# Shaping a minibinder against a bacterial lysozyme

The target is a lysozyme from Paracoccaceae.

Target sequence: MAVAQHNFTPLAVEFIGGWEGLRLQAYRDIVGVWTVCYGETKGVKAGDKYTKRECDAMFTVEIASYRAGLRGYFTAETKAVRLTTPREVAYVSLAYNVGVRGAGKSTATRRLNAGRIAAGCDALTWWNKAGGRVIRGLVRRRSGEYAMCMQGQG

Starting minibinder: MKTYIVNFKLKNGIKFKLIKDVSDDEDGPDDIYLAVEDKDGELVDYNFLRRKLFQKFPFLDIDDSEEGLKKAVKSLKNIGVEIDLDSITVEKEE

All structures and binding effects described here are predicted by computer rather than measured in a laboratory.

## The loop at position 29 and the first helix

Q: What happens with P29I, in a binder loop, and D45E, in its fourth strand?

A: The design ranks better than the start. Proline rests against target W127, while isoleucine also reaches W126. The longer glutamate trades contact with target I135 for a hydrogen bond to target N97. Either swap could explain the gain, which comes despite a lost salt bridge between binder D38 and target R136. This becomes the working design.

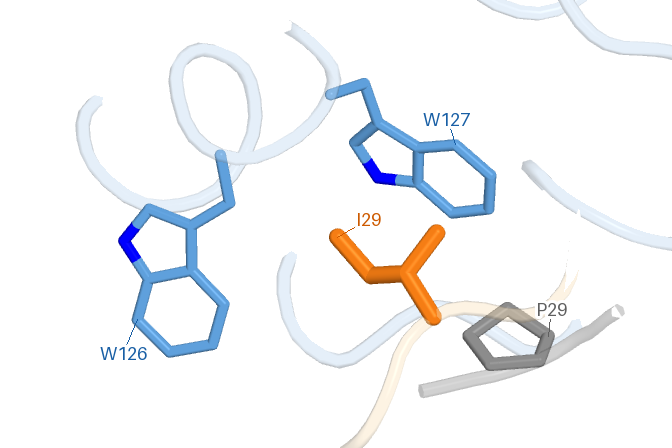
P29I beside target W126 and W127, with the old side chain in gray, the new one in orange and target residues in blue. Here and below, any dashes link polar atoms that lie close in one sampled model; the text goes by what most predictions agree on, which may be fewer bonds.

Q: How does I29L fare alongside N47L and F48Y in the binder's first helix?

A: Far worse, and the swaps are dropped. No reliable binding arrangement emerges, so the new contacts are unknown. Binder N47 hydrogen-bonds to target E20 and N97, which a leucine side chain cannot do. That is a plausible cause, though the other swaps may contribute.

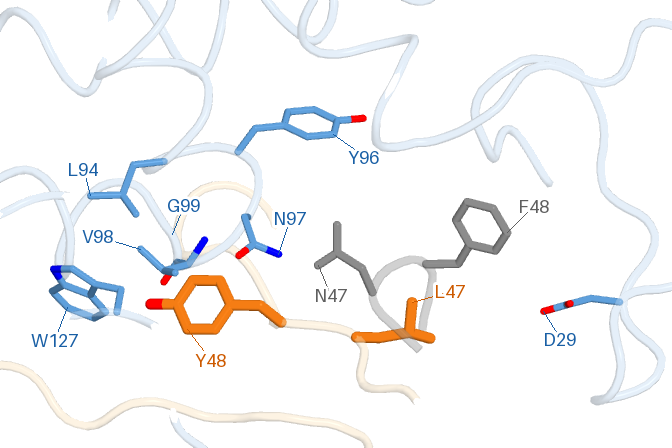
F48Y and N47L laid onto the earlier pose, near target D29, Y96 and N97.

Q: What about R50P and R51I, further along that helix?

A: The pair ranks far worse and is discarded, with no dependable model of the complex. Binder R50 hydrogen-bonds to the target backbone at N97 and V98, while R51 forms salt bridges with target E20 and E62 and lies against Y66 and Y96. Isoleucine cannot replace that charge, and proline may distort the helix.

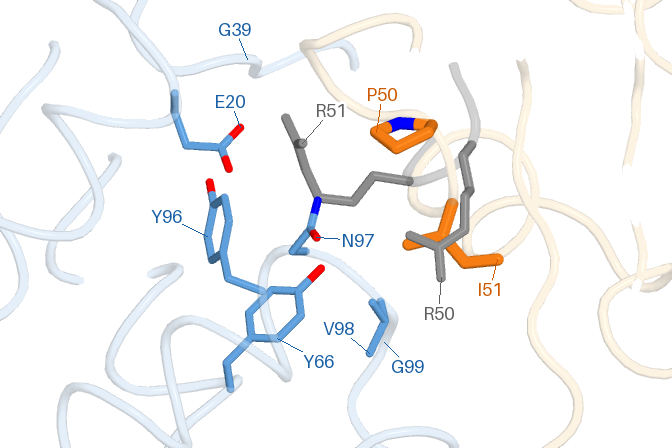
R50P and R51I near target E20, Y66, Y96, N97 and V98.

Q: What does F54N do in the same helix?

A: It ranks better and joins the working design. Phenylalanine has no lasting target contact, and asparagine only grazes target V98. Binder R51 and Q55 even lose hydrogen bonds to target Y96 and E62, respectively, so the contacts do not explain the gain. A small polar side chain may simply suit this spot.

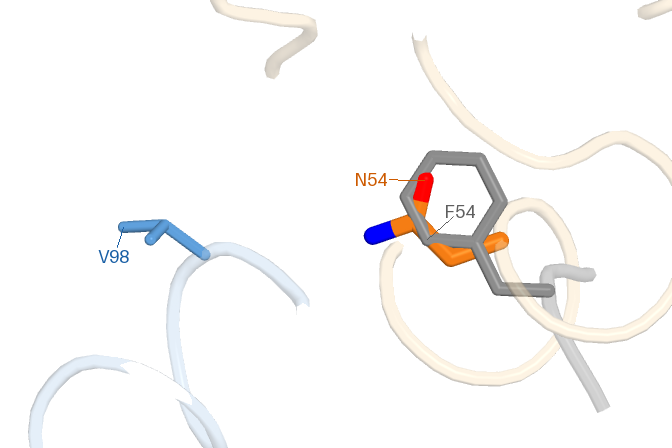
F54N beside target V98.

## The strands and their neighbors

Q: Does reversing a charge in the third strand, with K39E, matter?

A: The ranking is essentially unchanged, and K39 stays. Neither side chain holds a contact with the target, which probably explains the indifference.

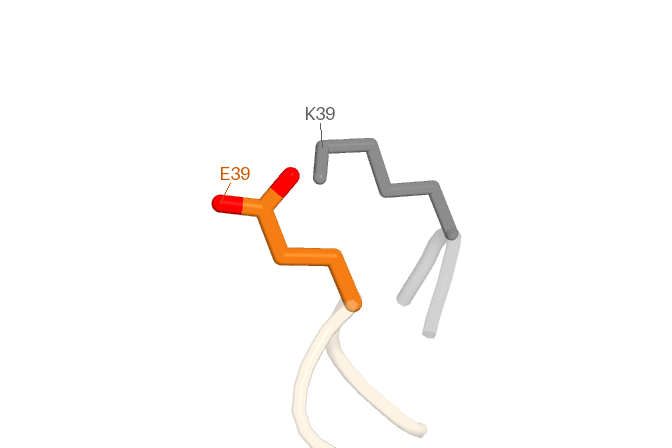
K39E, with no target residue close enough to draw.

Q: How do D21E in the second strand, D27N in a loop and R51N in the helix work together?

A: They rank far worse and are not kept. The binder can no longer be placed with confidence. In the working design, D21 hydrogen-bonds to the backbone of target G131, D27 pairs with target R110, and R51 pairs with target E20. The asparagines remove the charges behind those salt bridges, a likely cost, though no single swap can be blamed.

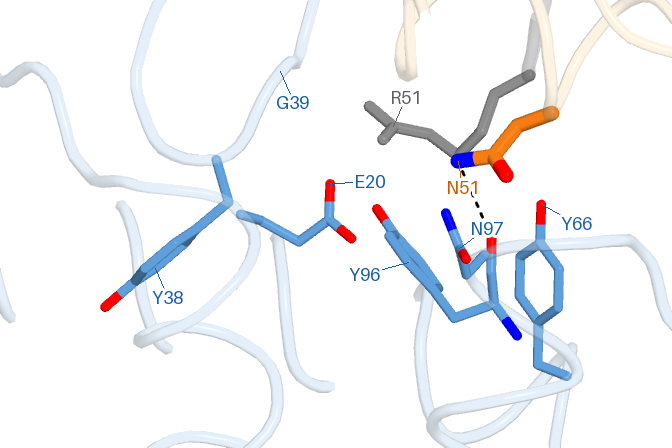
R51N near target E20, Y66, Y96 and N97.

Q: What if E45L in the fourth strand joins F48I and N54V in the helix?

A: The result ranks far worse, leaving the working design as it is. Leucine gives up the hydrogen bond to target N97 and settles against A130, I135 and L138. Binder I48 loses phenylalanine's contact with target V33 and T41, and V54 finds no steady partner. The whole binder shifts, losing hydrogen bonds to target I30 and R110. The new greasy contacts apparently do not compensate.

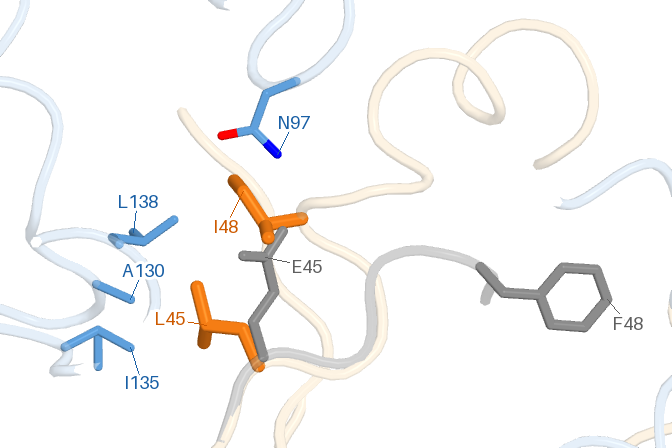
E45L and F48I near target N97, A130, I135 and L138, with the old binder laid onto the new pose.

Q: What follows from Y33F, which removes a hydroxyl in the third strand?

A: This design ranks worse and is set aside. Both rings sit against the target's nonpolar A130, I135 and L138, so local contacts offer no explanation. The cost may lie elsewhere: binder T3 loses target G131 and binder I29 loses W126, although binder D27 gains contacts around target T107.

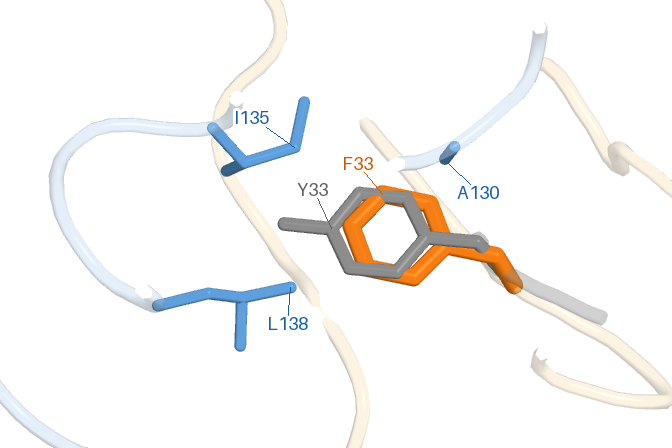
Y33F against target A130, I135 and L138.

Q: How about E26D in a loop, with E45P in the fourth strand?

A: The ranking is far worse, no trustworthy complex emerges, and neither swap stays. Binder E26 bonds to target R110 through its backbone, which aspartate could also do. Proline is the likelier culprit, since it cannot supply E45's hydrogen bond to target N97 and often disrupts strands.

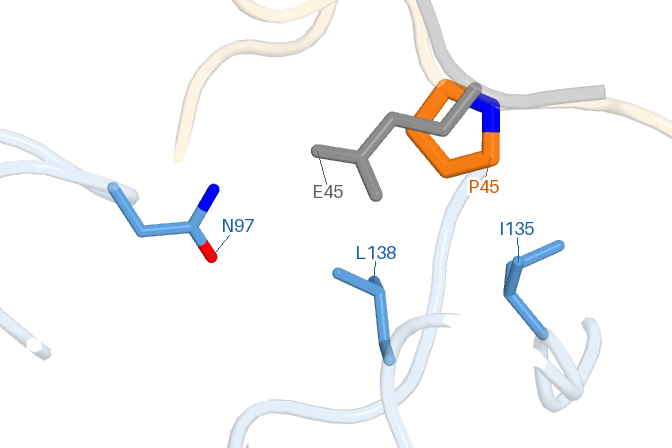
E45P near target N97, I135 and L138.

Q: What happens when Y33F comes with D38I in the same strand and L60D in a loop?

A: Together they rank better, and all three are carried forward. Binder F33 keeps the same nonpolar partners, and position 38 has no steady contact before or after. Binder L60 leans on target R101 and K105, whereas aspartate forms a salt bridge with K105. Since Y33F alone ranks worse, this charge pairing is an appealing explanation, but L60D is not tested separately.

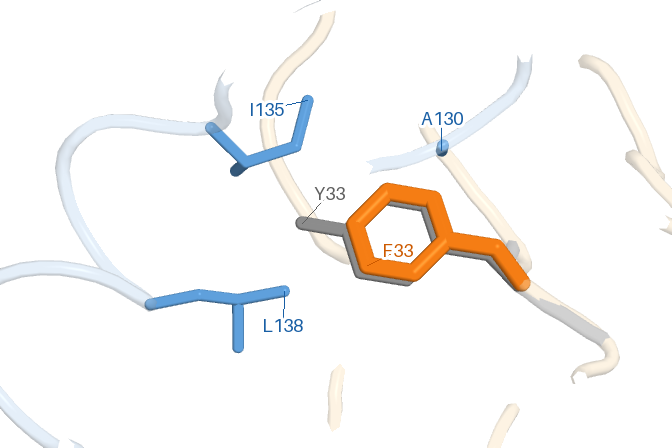
Y33F beside target A130, I135 and L138.

## The helix and the flanking loops

Q: What do F48R in the helix and E93K in the fifth strand bring?

A: A better ranking, so both enter the working design. Phenylalanine touches target D29, V33 and T41, while arginine lies against G39. Position 93 has no lasting target contact either way. Added positive charge might suit the acidic target residues E20 and D29 near R48, but no new salt bridge appears and the cause remains uncertain.

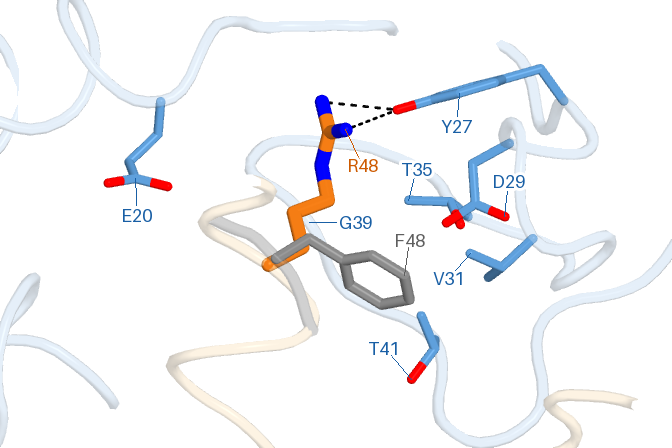
F48R among target E20, D29, G39 and T41.

Q: How does an aromatic ring in the loop, I29Y, compare?

A: It ranks far worse, so isoleucine stays. Tyrosine keeps target W127 and reaches G102 but loses W126. Nearby, binder D27 loses both W126 and its hydrogen bond to target T107. The ring seems too bulky to preserve the loop's fit.

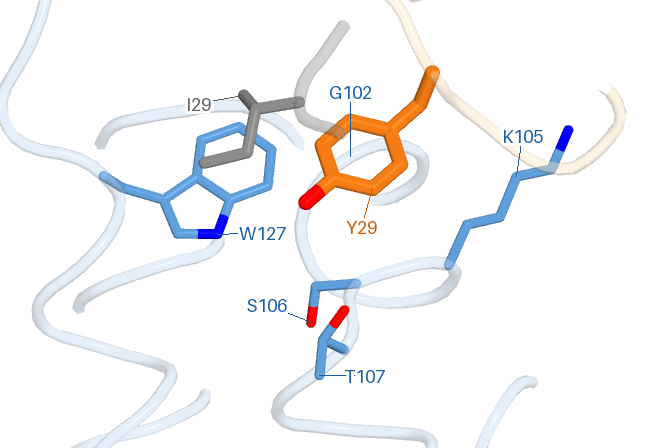
I29Y near target G102, T107 and W127, with the old binder laid onto the new pose.

Q: What about S23E in a loop and N47M in the helix?

A: This pair ranks far worse and is dropped. Neither residue at position 23 engages the target. Methionine still touches target N97 but forfeits asparagine's hydrogen bonds to E20 and N97, and binder contacts with target I30, W126 and W127 slip elsewhere. Together with the N47L design, this suggests that position 47 needs a polar group.

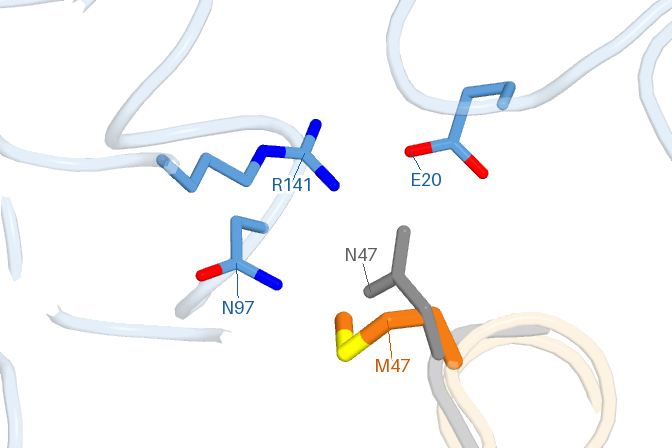
N47M near target E20, N97 and R141.

Q: Where does I29Y land when combined with D25T, also in the loop, and K39E?

A: It ranks worse than the working design, and none of the swaps is kept. Tyrosine leaves the target's tryptophans for V98 and L138, and binder D31 also loses W127. Positions 25 and 39 make no steady contact before or after, so the ring is again the main suspect.

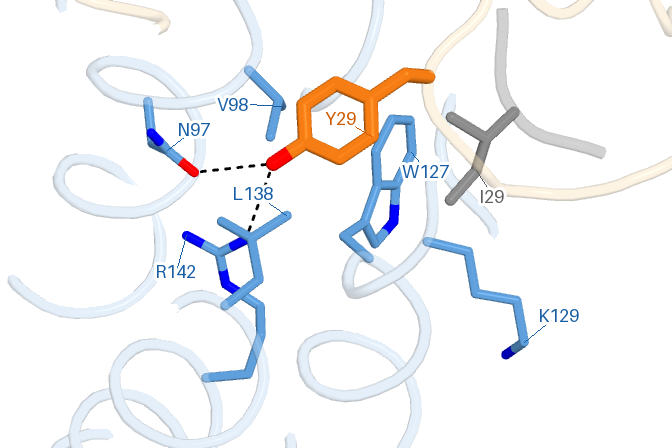
I29Y near target V98, W127 and L138, with the old binder laid onto the new pose.

Q: What comes of E42D in the fourth strand and Y46E in the following loop?

A: The design ranks far worse and is discarded, with its placement on the target unresolved. Binder E42 only brushes target R133 and R136. Y46, however, hydrogen-bonds to target D29 and covers I30 and V31. Glutamate would remove that ring and put a negative charge beside D29, making Y46E the more probable cause.

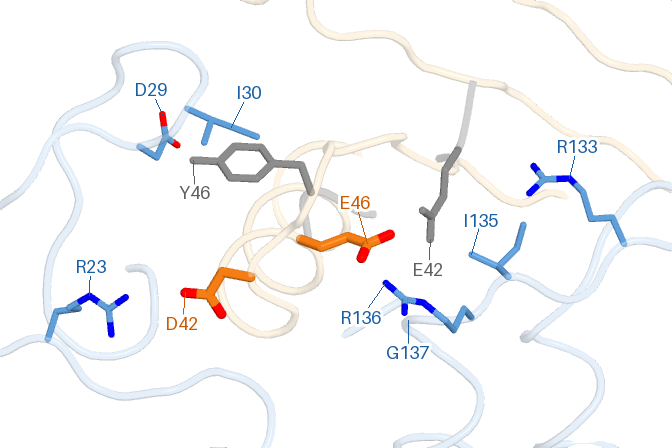
Y46E and E42D near target D29, I30, R133 and R136.

## The whole interface

The best design carries P29I, Y33F, D38I, D45E, F48R, F54N, L60D and E93K. It ranks far better than the start, and its interface is predicted with confidence.

Final sequence: MKTYIVNFKLKNGIKFKLIKDVSDDEDGIDDIFLAVEIKDGELVEYNRLRRKLNQKFPFDDIDDSEEGLKKAVKSLKNIGVEIDLDSITVEKKE

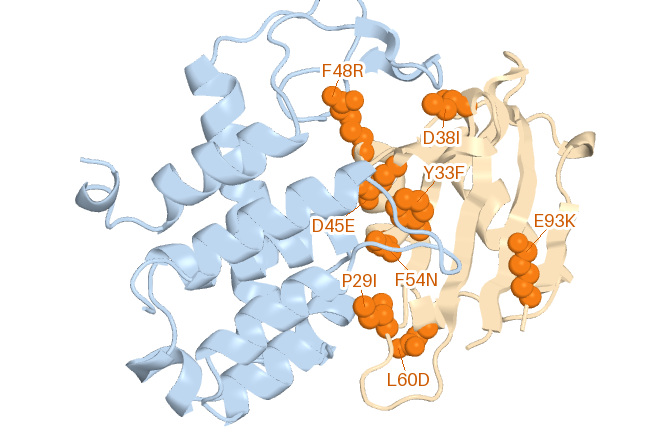
The final complex, with the target in pale blue, the binder in pale orange and side chains that differ from the start as orange spheres.

The predictions favor a polar center on the binder. E45 and N47 hydrogen-bond to target N97, with N47 also reaching E20, while positively charged R51 pairs with target E20 and E62. Asparagine is preferred to phenylalanine at binder position 54, where it ends up bonding to the backbone of target V98.

Around that center, they favor fitted nonpolar contacts: binder I29 against target W126 and W127, a ring at 33 against target A130, I135 and L138, and binder Y46 over target I30 and V31. Acidic side chains meet the target's basic ones, with binder D27 pairing with R110 and binder D60 with R101 in the final model.

The clearest thing to avoid is tyrosine at 29. Designs with several swaps also argue, less directly, against proline at 45 or 50, hydrophobic replacements at 45 or 47, glutamate at 46, and removing the charge at 27 or 51.